The target is a bacterial peptidase M15A C-terminal domain-containing protein, possibly just one domain of it: MERLNKINDIDIAPHFKLSEFACPCCKRVMLHPLLLKKLVEFRAIIKKPIYITSGYRCSEYNQKVGGIKSSYHLLGLAADIQVEGVSALDLLEYAEMINFAGIGFYEKKNFLHLDVRPTKLARWRG

The starting binder is a nanobody: QVQLQESGGGLVQPGGSLRLSCAASGSISSFNLMGWYRQPPGKQREWVATIFRSGRIYYADSVKGRFAISRDNAKNTVYLQMNDLKPEDTAVYYCNARLGGRNSWGQGTQVTVSS

Folding the sequences together gives this model.
């Protein structure tokens, strides 16, 4: 039990551990290096801790939370984030400055979806 | 397709001021953001300042307190007021506009700060 609590407890960049991106259902993780790079840049501009509310999702967990079948969370290309004391609207401006390929704005739930999709750029409101 | 044209560059003494203008061929009110970048001699292009559609403004630490970005939506123009110029501000300055992740760039204007 206690040794399993340290799965993915590995620093992968300043201010980021691999475990922050793991699926809460299965504890597996996928994380594309471009996503991490852009999140590091984002952290450096915001100068506040970034809370990863959702990273990699396995197919079972993605379905459970109502994710679409083609979700980039399934591929380790996406993260949902919050920053304490910063509204999602304010975070959106930072995300546009960094220029993530996909940005989803969830005003009522106060989070952003950020992704590094290889396809056409996307912007949406949830 | 928006075209951006910078102007106002030139040679100035240290401590001097310049005002750069970026004229757009179309409406600027639709862009998510507009801003300024610069490329010093022999260095990579670096971010200077951004103004968002909301009017919120951000500056690079190296220029904060000395530079001021503004815009005039009626004239489809973004400005960069540069005060207390230093030799390290010498660069080609580029205007940028972004919509939905797509960038438009100007051709650049040279600013040289030298005695």
């Amino acid at each position: 039990m206690e040794r399993l609590n340290k799965i993915n407890d590995i620093d992968i960049a300043p201010h980021f551990k691999l475990s922050e991106f793991a699926c809460p259902c299965c504890k597996r993780v996928m994380l594309h290096p471009l996503l991490l790079k852009k999140l590091v840049e984002f952290r450096a501009i915001i100068k506040k801790p970034i809370y990863i509310t959702s990273g990699y999702r396995c197919s079972e967990y993605n379905q459970k939370v109502g994710g679409i079948k083609s979700s980039y969370h399934l591929l380790g290309l996406a993260a949902d984030i919050q920053v304490e004391g910063v509204s999602a609207l304010d975070l959106l401006e930072y995300a546009e400055m960094i220029n993530f390929a996909g940005i989803g704005f969830y005003e009522k739930k106060n989070f952003l979806h950020l992704d590094v999709r290889p396809t056409k750029l996307a912007r949406w409101r949830g | 397709q928006v075209q951006l044209q910078e102007s106002g560059g030139g040679l100035v003494q240290p401590g001097g001021s310049l005002r750069l203008s970026c004229a757009a061929s179309g409406s600027i009110s639709s862009f998510n953001l507009m801003g300024w970048y610069r490329q010093p001699p022999g260095k990579q292009r670096e971010w200077v300042a951004t103004i968002f559609r909301s009017g919120r403004i951000y500056y690079a630490d190296s220029v904060k307190g000395r530079f001021a970005i503004s815009r005039d939506n009626a004239k489809n123009t973004v400005y960069l007021q540069m005060n207390d110029l230093k030799p390290e501000d010498t660069a080609v300055y580029y205007c940028n506009a972004r919509l939905g992740g797509r960038n438009s760039w100007g051709q650049g204007t040279q600013v040289t700060v030298s005695s």

The site is mostly helical. It presents the target's acidic D90, E93 and E96 alongside the hydrophobic Y94, M97 and I98, with N99 and L121 in loops and R123 on a strand. Residues are numbered sequentially along each chain, so the nanobody's numbers follow no antibody scheme.

The nanobody reaches this surface with all three CDR loops and the framework residue W47, which lies against target M97. Each round tests a mutation on the working design, the best one found so far. All structures and outcomes here are computed predictions, not measured results.

## Round 1: L33F

L33F, in CDR1, is disfavored by the calculation. The original leucine rests against target E96 and M97, while the mutant cannot be placed on the target with confidence. Phenylalanine is still hydrophobic, but its ring is larger and more rigid, so the likely problem is fit. The working design keeps L33.

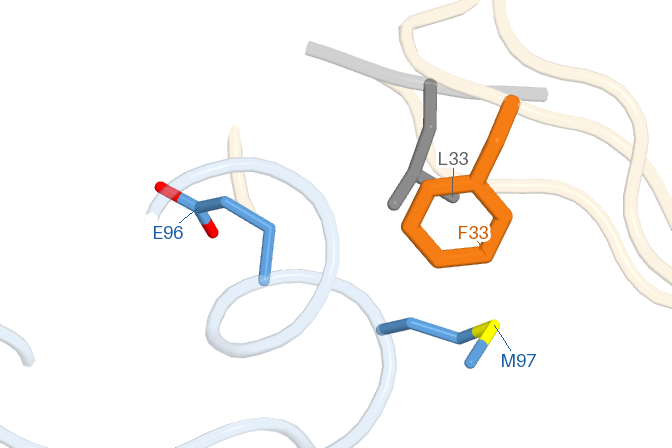
L33F beside target E96 and M97, with the old side chain in gray, the new one in orange and target residues in blue. These views use one predicted model apiece and draw its polar contacts as dashes; the text counts only contacts that most of the models share.

## Round 2: R98K

R98K, in CDR3, gives a predicted loss. The binder's arginine hydrogen-bonds to the backbone of target E96 and M97 and leans on N99. With lysine, the binding geometry becomes uncertain. Lysine preserves the charge but lacks the flat guanidinium group, which can donate hydrogen bonds to neighboring carbonyls at once. Charge alone seems insufficient here.

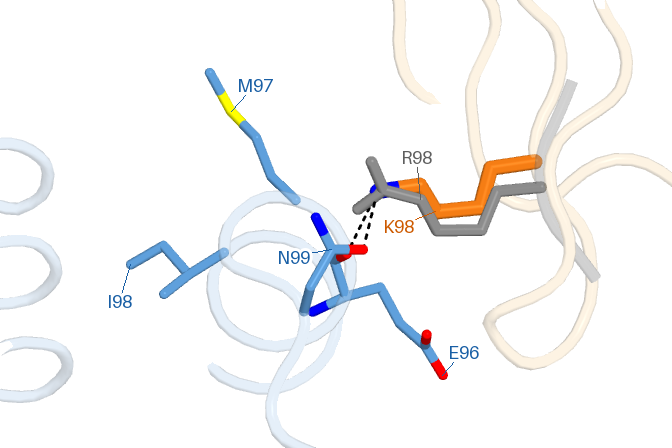
R98K with target E96, M97, I98 and N99.

## Round 3: R56W

R56W brings a large predicted loss. In CDR2, R56 lies against target D90 and forms salt bridges with D90 and E93. The tryptophan variant yields no dependable model of the complex. A bulky, neutral ring probably makes a poor substitute for a positive charge beside these carboxylates.

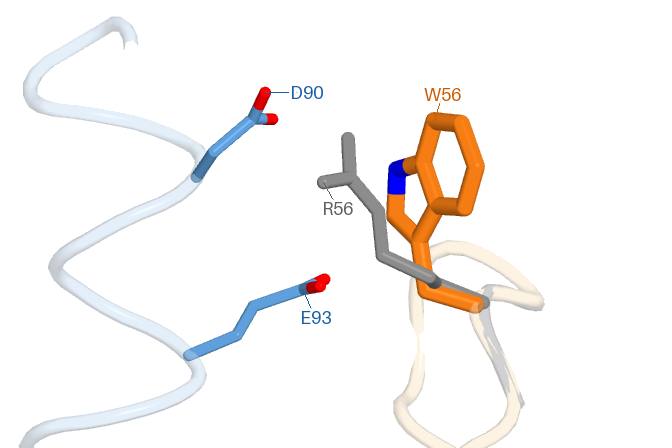
R56W laid onto the earlier design's pose, near target D90 and E93.

## Round 4: R98M

R98M is strongly disfavored by the calculation. Methionine is long and flexible like arginine, but its side chain cannot donate hydrogen bonds to the backbone of target E96 and M97. The mutant has no reliable placement, which suggests that a hydrophobic chain cannot stand in for arginine's polar tip.

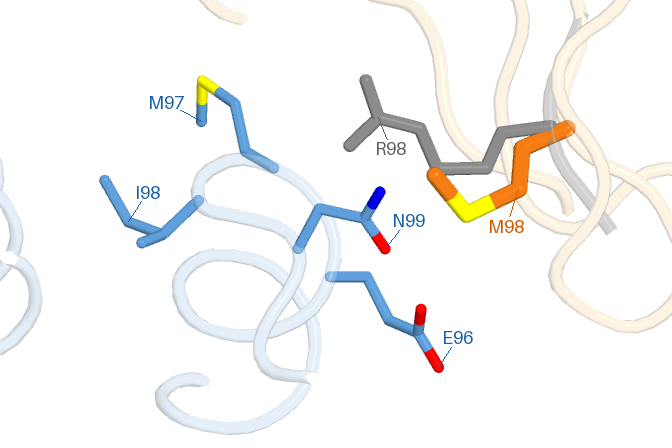
R98M superimposed on the earlier pose, with target E96 through N99.

## Round 5: N32H

For N32H, in CDR1, the predicted loss is large. The asparagine sits against target E96, and with histidine the model no longer settles on a clear arrangement. Both residues are polar, so the ring's extra bulk may be responsible, though the original contact alone does not explain so large an effect.

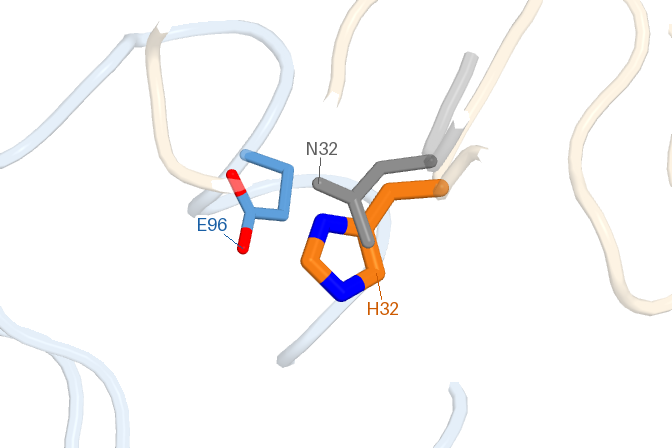
N32H next to target E96.

## Round 6: L33Y

L33Y is heavily disfavored by the calculation. Leucine's contact with target E96 and M97 again gives way to an uncertain complex. Tyrosine adds a hydroxyl to the ring tried in round 1 and fares worse still. Together, the two results suggest a space suited to a compact aliphatic side chain.

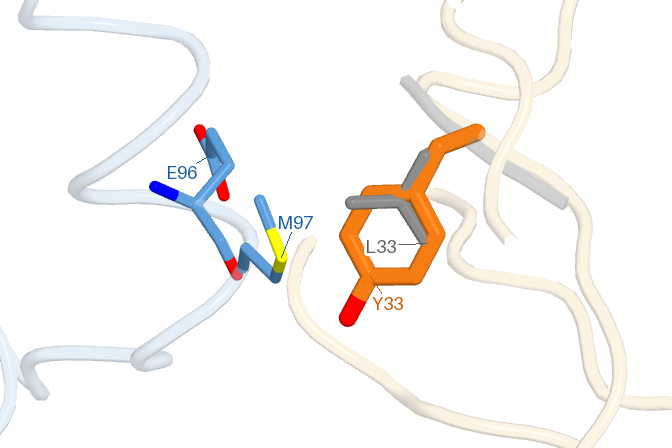
L33Y overlaid on the earlier pose, beside target E96 and M97.

## Round 7: S54H

S54H, in CDR2, produces a large predicted loss. Serine donates a hydrogen bond to target E93, whereas the histidine variant has no trustworthy position on the target. Histidine can also donate hydrogen bonds, but it probably needs more room and a different angle of approach than the small hydroxyl does.

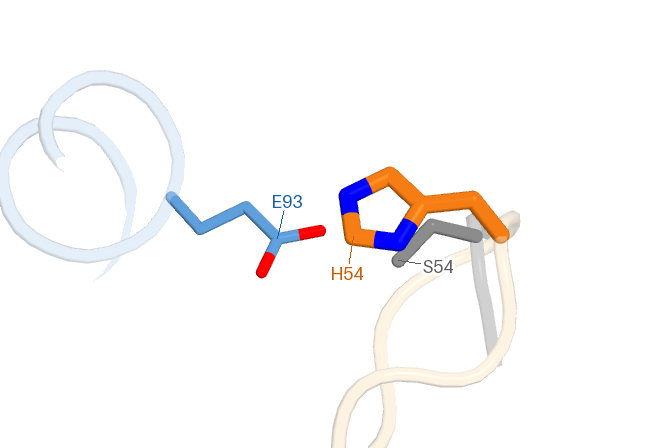
S54H near target E93, shown on the earlier design's pose.

## Round 8: Y58D

Y58D comes out as a predicted loss. This CDR2 tyrosine covers target Y94 and M97, and the mutant's contacts cannot be read with confidence. Aspartate offers little nonpolar surface and brings a negative charge toward an already acidic helix. Either could account for the result.

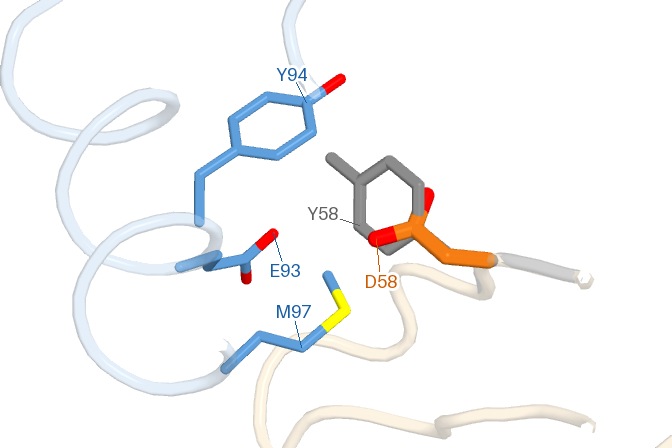
Y58D placed on the earlier pose, with target E93, Y94 and M97.

## Round 9: R98A

R98A is sharply disfavored by the calculation. Cutting the side chain back to a methyl group removes the atoms that bond to the backbone of target E96 and M97, along with most of the surface available to N99. No convincing complex emerges, consistent with arginine acting as an anchor.

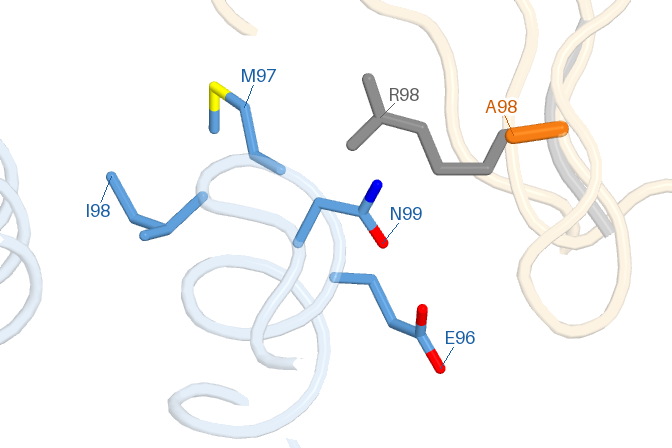
R98A laid over the earlier pose, facing target E96 through N99.

## Round 10: F52R

With F52R, in CDR2, the calculation predicts a large loss. The phenylalanine ring lies across target E93 and M97, and the arginine variant's placement is unresolved. A positive charge might look attractive near E93, but the ring's broad nonpolar contact appears to matter more.

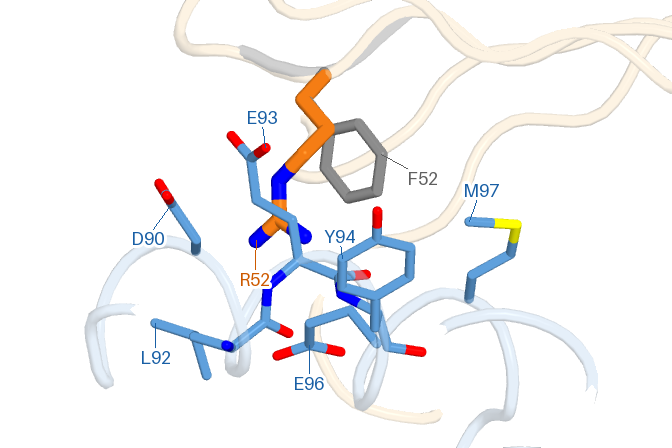
F52R superimposed on the earlier pose, among target residues including D90, E93, Y94, E96 and M97.

## Round 11: F52K

F52K also gives a large predicted loss. Lysine replaces the flat surface against target E93 and M97 with a thin, flexible chain and a charged tip, and the complex is again poorly defined. An acidic neighborhood does not seem to make every position a good home for a basic residue.

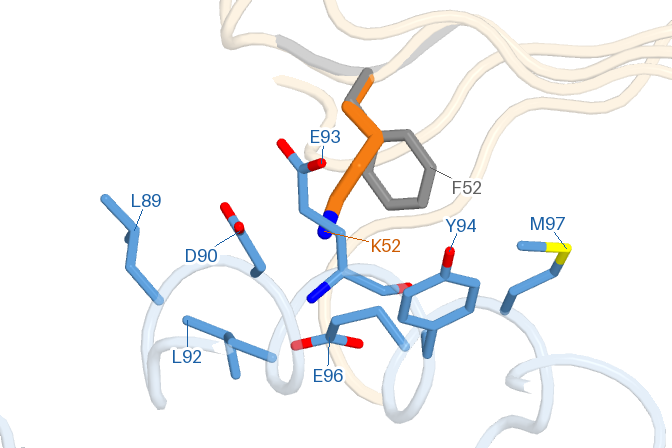
F52K overlaid on the earlier pose, with nearby target residues including D90, E93, Y94, E96 and M97.

## Round 12: R98T

R98T is strongly disfavored by the calculation. Threonine has a hydrogen-bond donor, but it is probably too short to reach the backbone of target E96 and M97 as arginine does. The model finds no secure arrangement. Lysine, methionine, alanine and threonine all fall short, suggesting that this position needs arginine's combination of reach and bonding geometry.

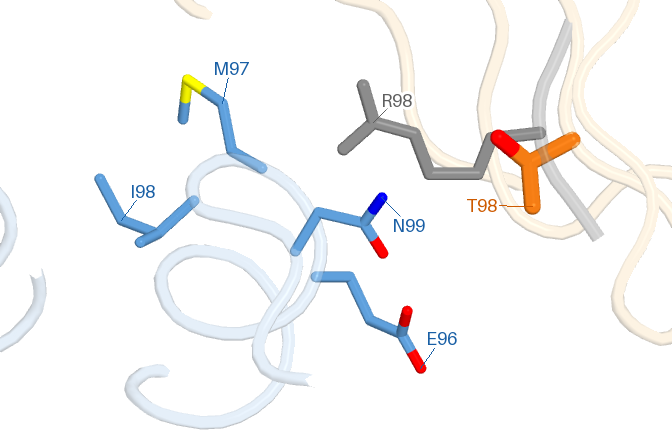
R98T shown on the earlier pose, near target E96 through N99.

## Round 13: I57L

I57L, in CDR2, delivers a large predicted gain. Neither isoleucine nor leucine makes a steady contact with the target, so direct contacts do not explain it. Moving the side chain's branch point may adjust the loop and its neighbors R56 and Y58. In the new model, Y58 does lie against target I45 and M97, where it previously met Y94 and M97, but that shift need not be the cause. I57L joins the working design.

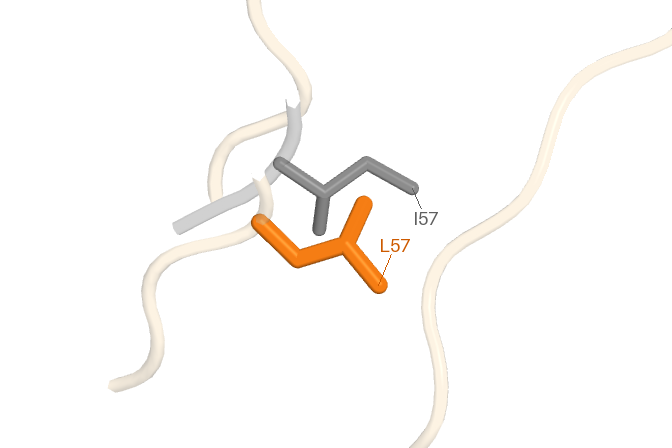
I57L, with no target residue close enough to be drawn.

## Round 14: R56V

R56V, tested with L57 in place, is a large predicted loss. Arginine still forms salt bridges with target D90 and E93 in the working design, while the valine variant cannot be positioned reliably. Small valine and bulky tryptophan both lose heavily, which points to the missing charge and hydrogen bonds as the shared cause.

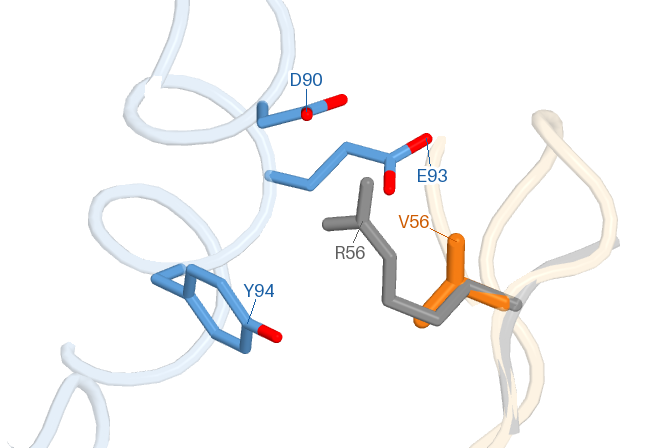
R56V laid onto the earlier pose, with target D90, E93 and Y94.

## Round 15: Y58R

Y58R leaves predicted binding about the same. The tyrosine touches target I45 and M97. Arginine instead hydrogen-bonds to the backbone of I45 and rests against Y94, giving up M97. The gains and losses may simply cancel. Unlike aspartate, arginine has a long stem for packing and a charge that suits an acidic surface. The working design retains Y58.

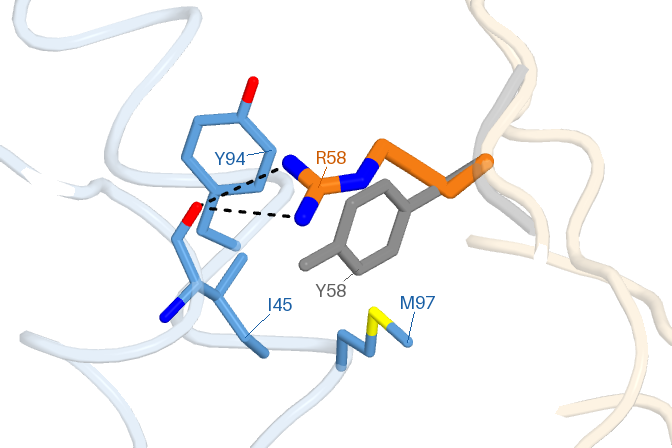
Y58R with target I45, Y94 and M97.

## Round 16: G100N

G100N, in CDR3, makes no appreciable difference to the prediction. Glycine only grazes target E96, L121 and R123, while asparagine settles against R123. This edge of the interface seems to have room for a side chain, but the added contact brings no clear benefit. G100 stays.

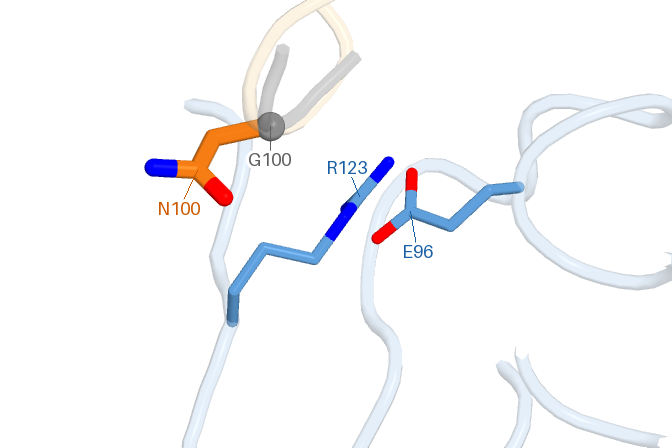
G100N near target E96 and R123.

## Round 17: F52N

F52N is heavily disfavored by the calculation. Asparagine is too small and polar to reproduce the ring's surface against target E93 and M97, and the resulting complex is uncertain. Because this neutral residue loses heavily, as arginine and lysine did, removing the hydrophobic ring is a likelier common explanation than adding charge.

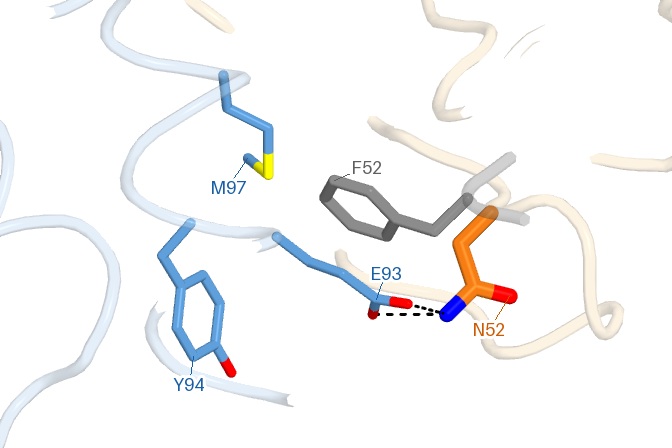
F52N beside target E93, Y94 and M97.

## Round 18: Y58I

Y58I is favored by the calculation. Where tyrosine lies against target I45 and M97, isoleucine nestles against Y94 and M97. A compact, branched hydrophobic side chain plausibly fits this patch better. It meets both residues, whereas arginine met Y94 without M97, and it avoids aspartate's negative charge. The starting tyrosine touched the same pair, so the advantage may lie in the quality of the fit. Y58I is carried forward.

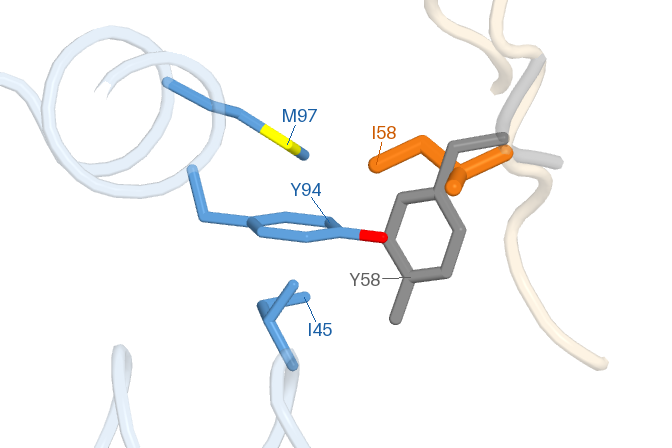
Y58I with target I45, Y94 and M97.

## The resulting design

The best design overall carries I57L+Y58I: QVQLQESGGGLVQPGGSLRLSCAASGSISSFNLMGWYRQPPGKQREWVATIFRSGRLIYADSVKGRFAISRDNAKNTVYLQMNDLKPEDTAVYYCNARLGGRNSWGQGTQVTVSS

It shows a large predicted gain over the starting nanobody, though the modelled interface is only moderately confident. It keeps the original target partners of each contacting position. In addition, binder F52 and R56 now touch target Y94, and the backbone of binder S54 joins its side chain in hydrogen-bonding to target E93.

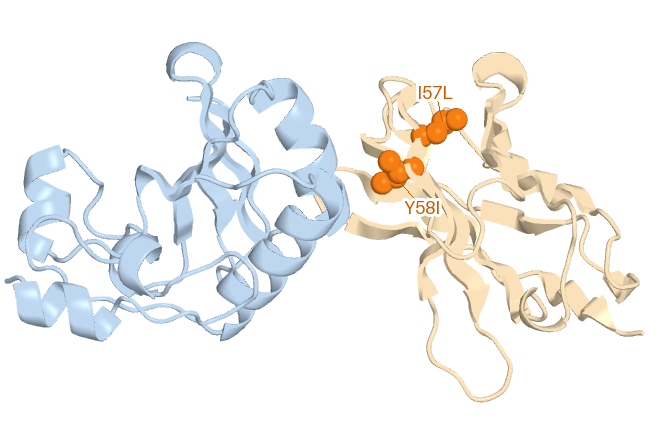
The whole final complex, with the target in pale blue, the binder in pale orange and the side chains that differ from the start as orange spheres.

## What this target wants

The predictions favor a hydrophobic cover over target M97 and Y94. On the binder, that means leucine at 33, phenylalanine at 52 and isoleucine at 58, with the untested W47 alongside. They disfavor aromatic rings at 33, charged or small polar residues at 52, and aspartate at 58, although arginine is tolerated there.

Around that core, they favor precisely placed polar groups. Binder R56 pairs with target D90 and E93, the small S54 bonds to E93, and N32 sits against E96. Binder R98 holds the backbone of target E96 and M97, while the backbone of the untested G101 bonds to target N99. The changes to avoid are hydrophobic replacements at 56, histidine at 32 or 54, and any of the tested substitutes for R98, even lysine.

Binder position 100 accepts glycine or asparagine about equally. At 57, the predictions strongly favor leucine over isoleucine despite its lack of steady target contact, so a residue next to the binding positions can deserve as much attention as those that touch the target.